User: The target is Ribonuclease VapC from Hyphomicrobiales.

Target sequence: MRLVVDASVAIKWLVPEADSTHALEIASAYDLVAPQLIYAECTNIVWKKVRRGELTTEEAQEAAMFIDTFFVRTVAMKELVPVALDLSLNLDHSAHDCFYFALAILKDCRLVTADRKLRGRIAETLAETEAQRCLLLGVPQRSSRNVHNRSYSMNPVRLATLS

Starting binder sequence: MAEDLEEVIDFISDMSISEIEEFFSENYDYDVEDVINYLLNYIKKKGLLGKENFEALERFVLRRLKKYNDPDYKIHLLALTLIIEKKSQ

A model of the two together, with the target as the first chain:
Amino acid sequence: MRLVVDASVAIKWLVPEADSTHALEIASAYDLVAPQLIYAECTNIVWKKVRRGELTTEEAQEAAMFIDTFFVRTVAMKELVPVALDLSLNLDHSAHDCFYFALAILKDCRLVTADRKLRGRIAETLAETEAQRCLLLGVPQRSSRNVHNRSYSMNPVRLATLS
Amino acid sequence: MAEDLEEVIDFISDMSISEIEEFFSENYDYDVEDVINYLLNYIKKKGLLGKENFEALERFVLRRLKKYNDPDYKIHLLALTLIIEKKSQ
Repeated sequence: MRLVVDASVAIKWLVPEADSTHALEIASAYDLVAPQLIYAECTNIVWKKVRRGELTTEEAQEAAMFIDTFFVRTVAMKELVPVALDLSLNLDHSAHDCFYFALAILKDCRLVTADRKLRGRIAETLAETEAQRCLLLGVPQRSSRNVHNRSYSMNPVRLATLS
Repeated sequence: MAEDLEEVIDFISDMSISEIEEFFSENYDYDVEDVINYLLNYIKKKGLLGKENFEALERFVLRRLKKYNDPDYKIHLLALTLIIEKKSQ
């Protein structure tokens, strides 16, 4: 079963932080996919960890080498551009974060993120059937029979053209 | 006592992370570091990763183990190593 994760989740495999146990359990249970953007974002995060003294230079270089082993597939950015741009415009949110959700839509799987701002923007803007595709790390999935939320998004599902 | 590390790895490899935590909390005879070292050697001998990826994984894990004596972090490193082993098969 496939799952998209972003760099906010992937870093939790390397260094213990809040919800690292859940992040490792996800990695164990799912076939992980990501946009190739994941490499750039993980590089930036491990660089910040070195600046903060949380990793040594050597540890960051080592982590950057093996992190690819977690993913069964990474997807070229160009394939995601039309969907990511539409999402960015509809959500009024930066395109970088939208590439992960665009991939989840195109592969008809879920995205798990630790980014509360991204999750909140998706929940406010998209219909619940699409918004539930994005899950927040550390929060159990809720039963859909109980949800009566405010997701009245009128967003067209032009995103389904690739399914 | 710790000579049965292969059996420990076989036993915990199907456990959830919380079950692994319980196992070591109840079985003081087993040192998590010894299990990690055995698992790293297993990965190496089976050729599960390419040379460069294995060397990076091994150095990362062993550096972090040497730096920290926190039992919870040792379980984290064991779980990390088990997951990479699983994904490399």

Reply: All structures and effects on binding discussed here are computed by a model, not measured.

User: What does I17P/F60H/R63M do to the starting binder?

Reply: It is predicted to be very harmful. The binder's F60 lies against target L14, E59, E62, A63 and F66, and the smaller, more polar histidine keeps only L14, A63 and F66. M63 cannot form the arginine's salt bridge to target E62, while P17 loses target T21 and may strain its helix. Any of these could contribute, and the starting design remains the parent.

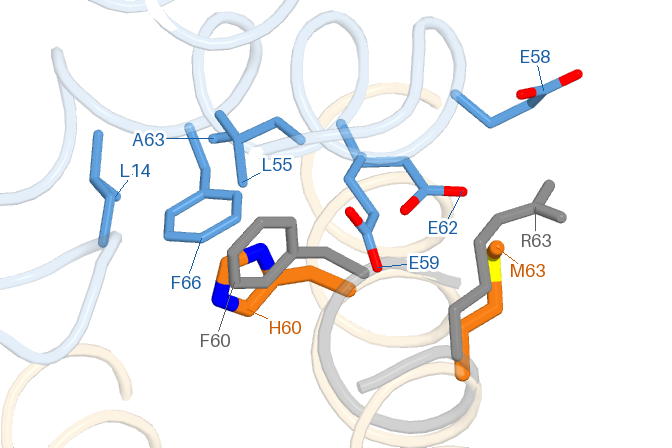
F60H and R63M near target L14, E59, E62 and F66, with old side chains gray, new ones orange and target residues blue. Each close-up shows one of several predicted models, with close polar atoms joined by dashes; a bond that most other predictions lack is treated as absent in the text.

User: What about R59H/F60Q/I83N/K87Y?

Reply: This variant comes out far behind in the prediction. The model cannot place it reliably, so its new contacts are unknown. Polar side chains replace both F60 and I83, which covers target L24, A27, S28 and F70, so losing hydrophobic contact on two helices is a plausible cause.

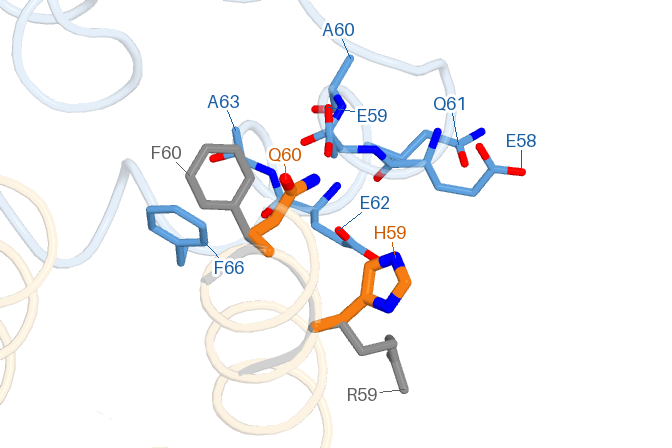
F60Q and R59H near target E59, E62 and F66, with the variant laid onto the parent's pose.

User: How does L57G/F60L/I84E fare?

Reply: It is computed to be strongly unfavorable, again with an uncertain binding position. In the parent, all three residues touch target F66. Glycine removes a side chain, leucine replaces a ring and glutamate brings a charge, which together probably spoil the fit around that nonpolar residue.

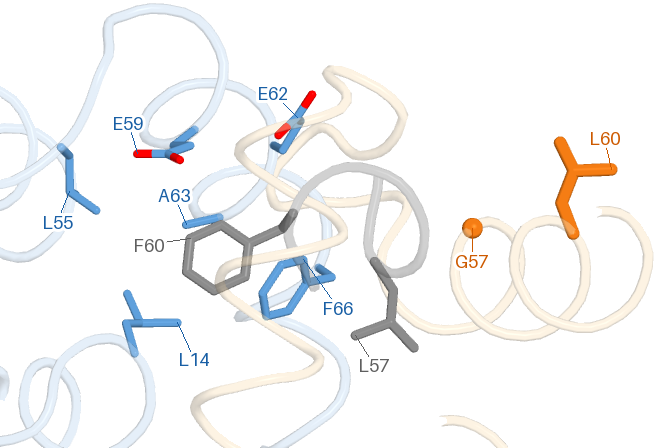
F60L and L57G near target L14, A63 and F66, with the variant superimposed on the parent's pose.

User: And S16T/S18E/E52K/L80M?

Reply: That combination is predicted to improve binding and becomes the parent. The binder's L80 contacts target F70, whereas the longer, flexible methionine also reaches L14 and F66. T16 and E18 make no lasting contact, and K52 only grazes target M65. Better filling of the hydrophobic patch by M80 is the likeliest explanation, though it is not tested alone.

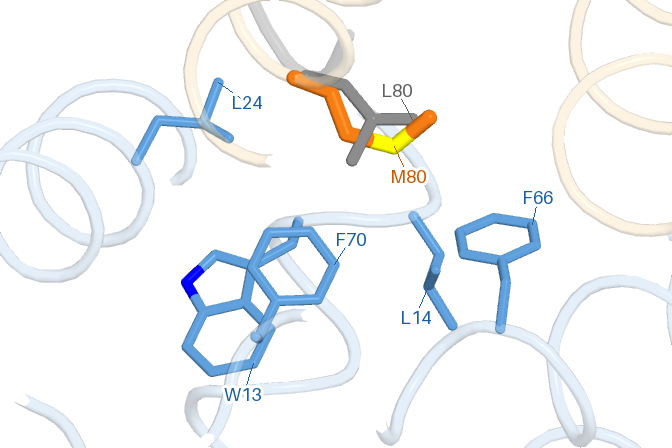
L80M among target W13, L14, F66 and F70, with the old binder laid onto the new pose.

User: What happens with N53T/R63S/Y73E?

Reply: It outperforms the parent in silico, so these substitutions are carried forward too. T53 touches target F66, where asparagine touched T69. S63 gives up the salt bridge to target E62 but hydrogen bonds to target E59, and E73 stays against target P16. The binder's R64, Y68 and H76 also gain contacts with target L55, P16 and V15, respectively, suggesting a closer fit along that edge.

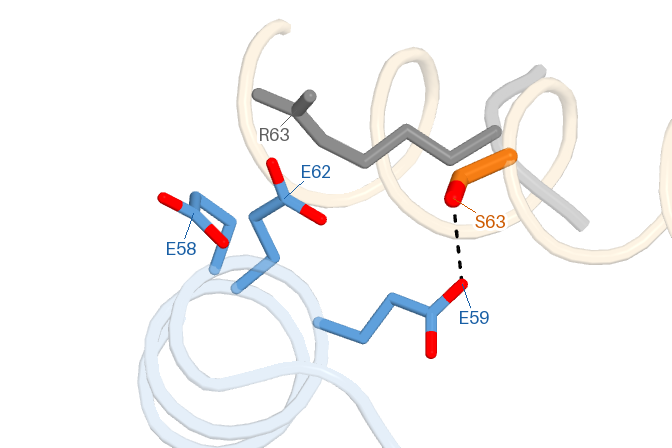
R63S beside target E58, E59 and E62.

User: What is the effect of L57W/R59M/H76N/I84L?

Reply: The variant is predicted to impair binding severely. The binder's H76 hydrogen bonds to the backbone of target W13 and nestles against W13, V15, P16 and L24; asparagine retains only L24. M59 also loses the salt bridge to target E62, while W57 and L84 still touch the target's aromatic residues. The loss at 76 looks the most damaging.

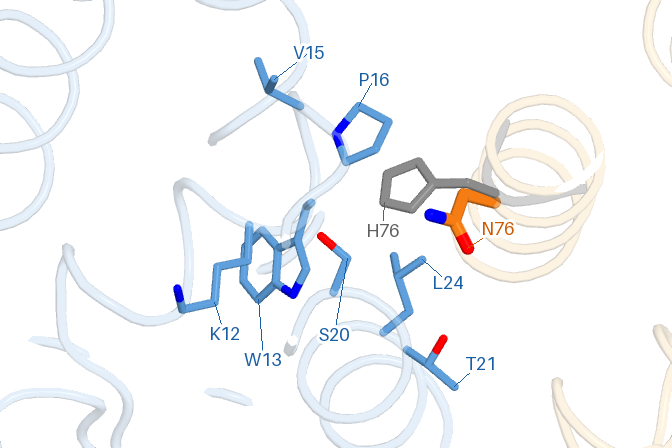
H76N near target W13, V15, P16 and L24.

User: How about E18M/L57F/H76Y/A79F?

Reply: It comes out behind in the prediction, which the new contacts do not readily explain. Y76 keeps the histidine's partners and adds a hydrogen bond to the target's K12 backbone, and F79 reaches target L24 and E25. F57 stays on target F66, and M18 remains uninvolved. The larger rings may disturb the fit elsewhere, since the binder's R64, Y68 and M80 each lose contact area.

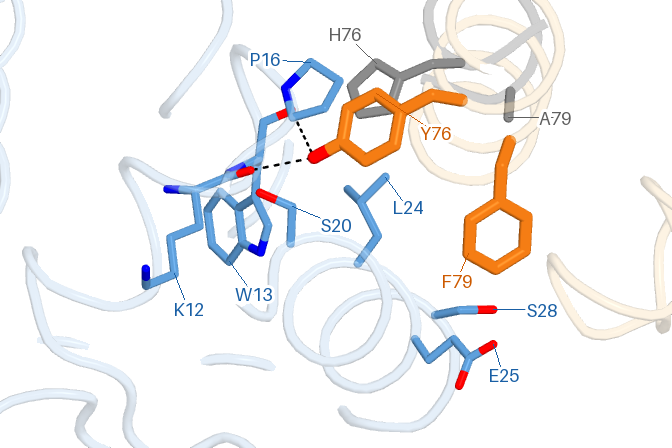
H76Y and A79F near target K12, W13, L24 and E25.

User: What does I17V/F54Y/L57F do?

Reply: It is predicted to be harmless but no better, and the parent stays. V17 touches target T21 and L24 as isoleucine does, F57 takes over the leucine's contact with target F66, and binder position 54 has no stable partner either way. These conservative replacements appear to be tolerated.

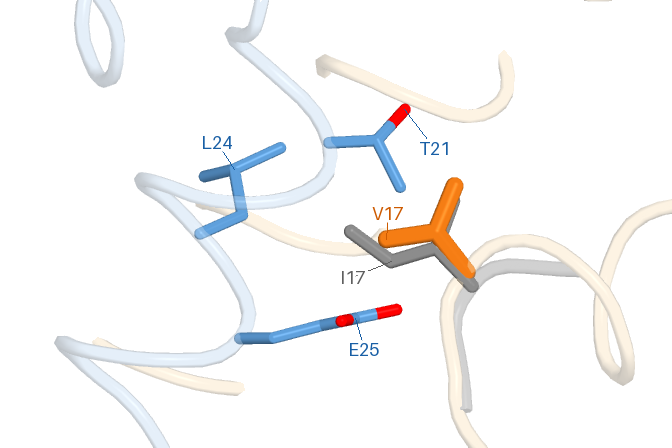
I17V beside target T21, L24 and E25.

User: And K52M/A56I/L57Y?

Reply: This one underperforms in silico. I56 and Y57 keep their predecessors' partners, target E62, M65 and F66, while M52 has none. However, the binder shifts, separating its T53 from target F66 and its R64 from target L55. Extra bulk at the closely fitting A56 may be responsible.

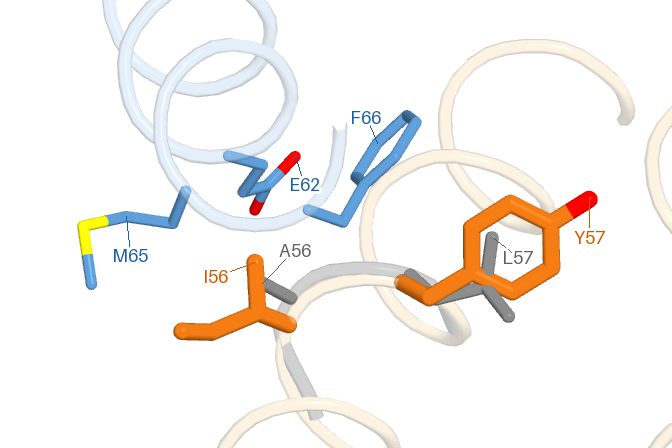
A56I and L57Y against target E62, M65 and F66.

User: What comes of T53F/F60I/E73I/I84V?

Reply: It is computed to be highly unfavorable. I60 loses target L14, E59 and A63, F53 moves from target F66 to M65, I73 leaves target P16, and V84 leaves target F70. The binder moves, and hydrogen bonds from its S63 and R64 disappear. A short, branched side chain probably cannot fill the site that the F60 ring occupies.

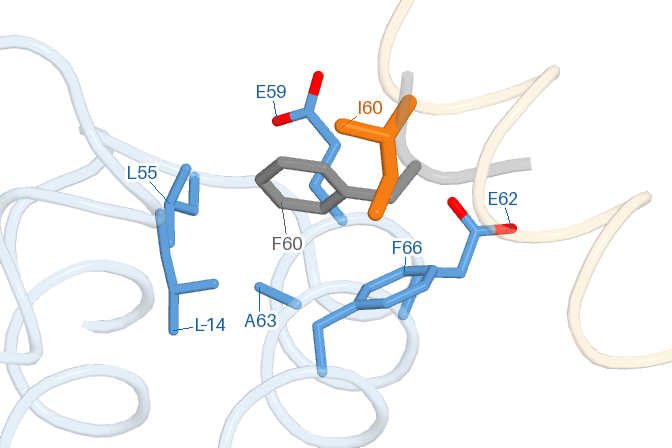
F60I near target L14, E59, E62, A63 and F66.

User: How does L57M/F60L/E73I compare with the parent?

Reply: The prediction puts it behind. M57 still meets target F66, but L60 loses target L14 and E62, and I73 only brushes target P16. The binder's S63 and R64 again lose their hydrogen bonds to target E59 and the E54 backbone. Hydrophobicity alone seems insufficient at 60, although E73I may share the blame.

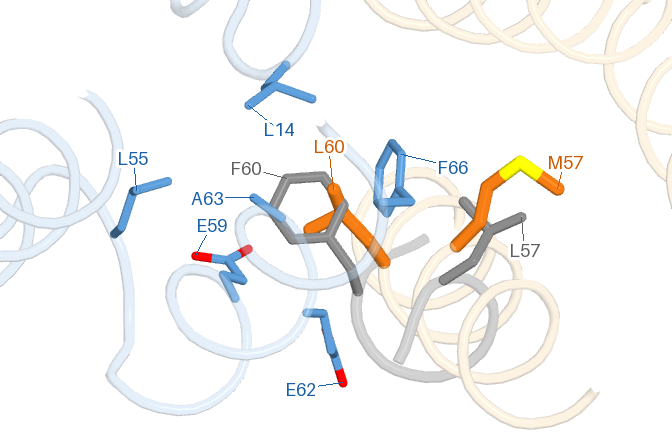
F60L and L57M near target L14, A63 and F66.

User: What about E18Y/M80F/I83Y?

Reply: It underperforms by a wide margin in silico. F80 keeps target F66 and F70 but loses W13 and L14, and Y83 loses target L24 and S28. Y18 picks up target T21, but the binder is displaced. Rigid rings seem to fit this patch less well than methionine and isoleucine.

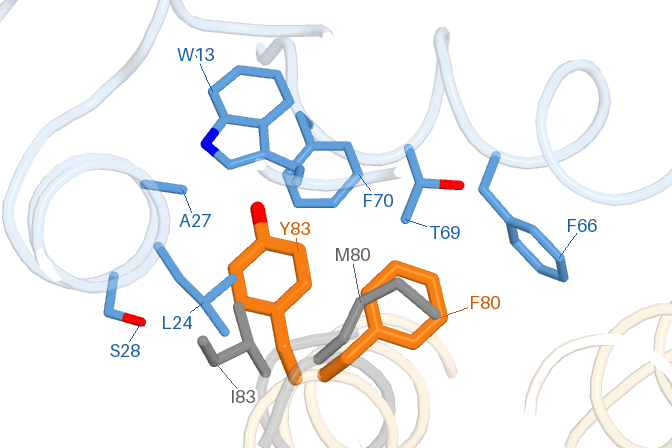
M80F and I83Y near target W13, L24, A27, F66 and F70.

User: And L49I/R59E/I83Y?

Reply: These substitutions are predicted to be very harmful. A glutamate at binder position 59 replaces the salt bridge to target E62 with two negative charges close together. Y83 keeps only target S28, and I49 loses a marginal contact with target T69. The binder shifts, taking M80 away from target W13 and L14. Repulsion and an ill-fitting tyrosine may both contribute.

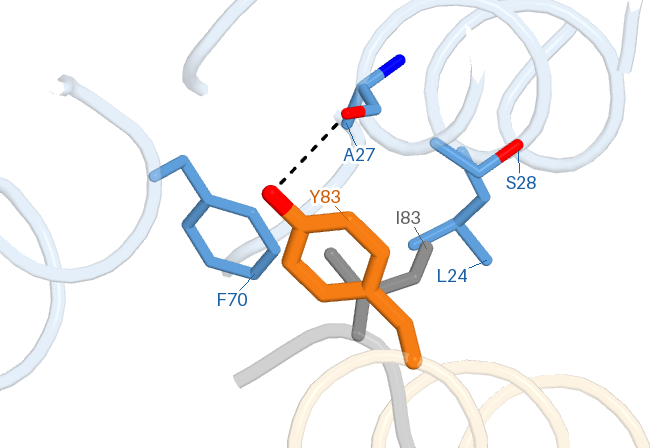
I83Y near target L24, A27, S28 and F70.

User: What happens with R59Y/R64Y/K67N/K87L?

Reply: The variant is predicted to impair binding greatly. It removes the salt bridges from the binder's R59 to target E62 and from R64 and K67 to target E59. L87 still touches target F70 but cannot hydrogen bond to the A27 and Y30 backbone. The tyrosines find contacts and N67 hydrogen bonds to target E59, yet the pose changes, suggesting that this acidic surface needs positive partners.

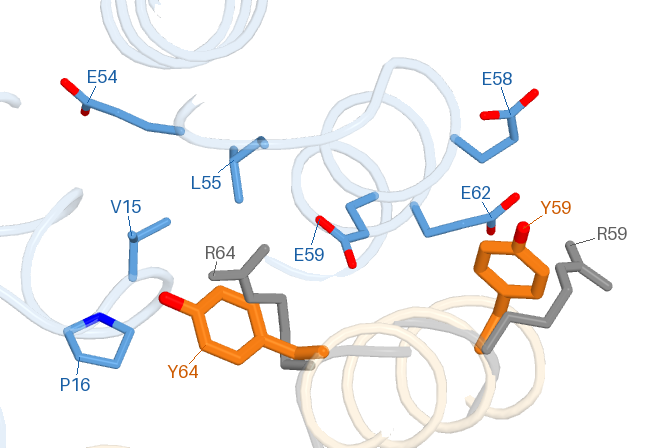
R64Y and R59Y near target P16, L55, E58, E59 and E62.

User: How does E18D/R64K/E73I/K87T fare?

Reply: It is computed to be unfavorable. K64 preserves the salt bridge to target E59 but loses the arginine's contact with L55 and hydrogen bond to the E54 backbone. T87 no longer reaches the target's A27 and Y30 backbone, I73 hardly meets target P16, and D18 makes no lasting contact. Reach and hydrogen bonding appear to matter alongside charge.

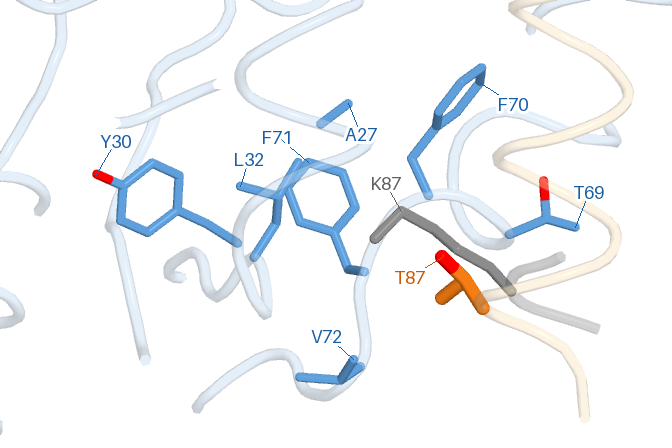
K87T near target A27, Y30, T69 and F70.

User: What does F60W/Y68I/I83T do?

Reply: It comes out behind the parent in the prediction. W60 extends to target V15 and L55, but the binder's R64 loses its contacts with target E54 and L55, perhaps crowded out by the larger ring. I68 also loses target P16, and T83 loses target L24, so the tryptophan cannot be singled out.

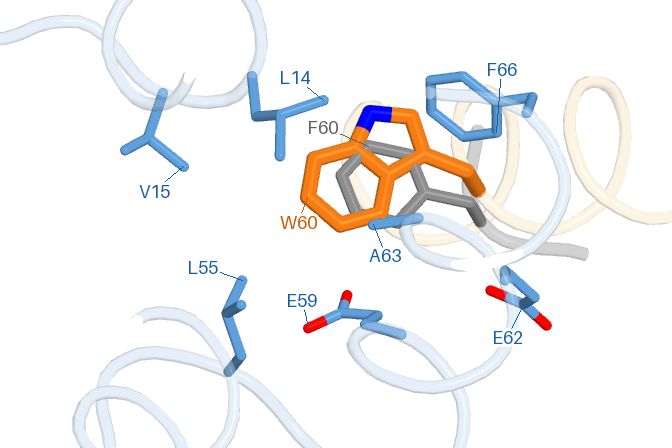
F60W among target L14, V15, L55, E59 and F66.

User: And D10E/I17V/R59S/F60Y?

Reply: It is predicted to be neutral, so the parent is retained. Y60 keeps the phenylalanine's contacts and adds a hydrogen bond to the target's L14 backbone. S59 replaces the salt bridge to target E62 with a hydrogen bond, V17 keeps its partners, and E10 has no lasting contact. The changes may each be tolerated, or a gain may offset a loss.

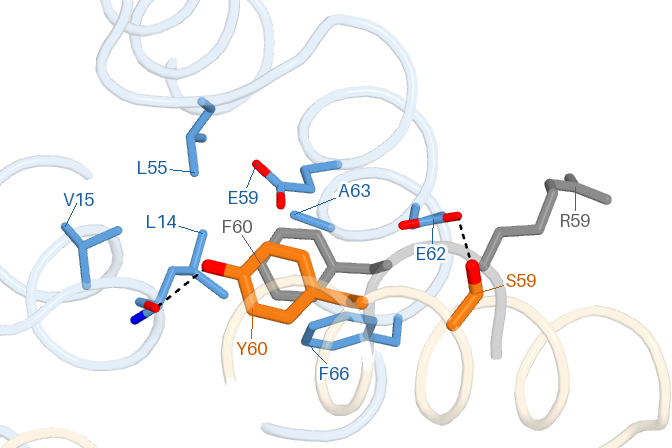
F60Y and R59S near target L14, E59, E62 and F66.

User: Which design is best overall?

Reply: The current parent, carrying S16T/S18E/E52K/N53T/R63S/Y73E/L80M. It is predicted to bind better than the starting design, and its interface is modelled with confidence.

Final binder sequence: MAEDLEEVIDFISDMTIEEIEEFFSENYDYDVEDVINYLLNYIKKKGLLGKKTFEALERFVLSRLKKYNDPDEKIHLLAMTLIIEKKSQ

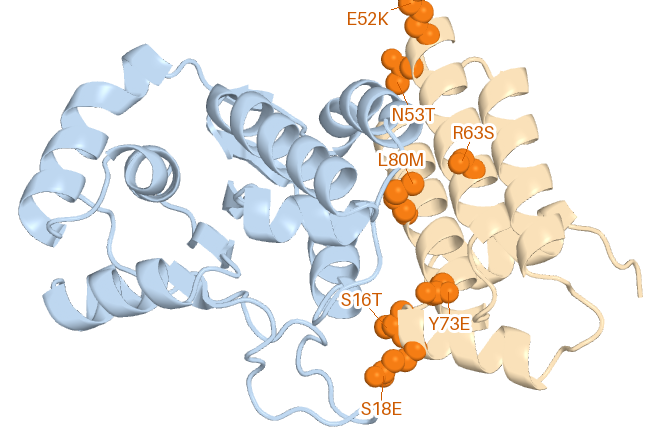
The final complex, with the target pale blue, the binder pale orange and side chains that differ from the start as orange spheres.

User: What does this target want from a binder?

Reply: The predictions favor a closely fitted hydrophobic center with polar anchors around it, although every variant combines substitutions, so individual preferences are inferences.

At binder position 60, they favor phenylalanine, with tyrosine apparently tolerated, against target L14, A63 and F66. Flexible methionine at 80 spans target W13, L14, F66 and F70, supported by isoleucines at 83 and 84. Position 56 seems best kept small, while 57 accepts leucine or phenylalanine and 17 accepts isoleucine or valine.

Around that center, the predictions favor H76 against target W13 and K87 reaching the target's A27 and Y30 backbone. The binder's R64 and K67 complement target E59, with S63 adding a hydrogen bond. Arginine at binder position 59 pairs with target E62, though serine can serve alongside Y60.

They disfavor smaller or non-aromatic residues at 60, bulky rings at 80 and 83, polar replacements at 83 and 84, a negative charge facing target E62, and shortened anchors at 76 and 87. Extra contacts from a larger side chain are not in themselves a sign of better predicted binding, especially when they come at the expense of these anchors.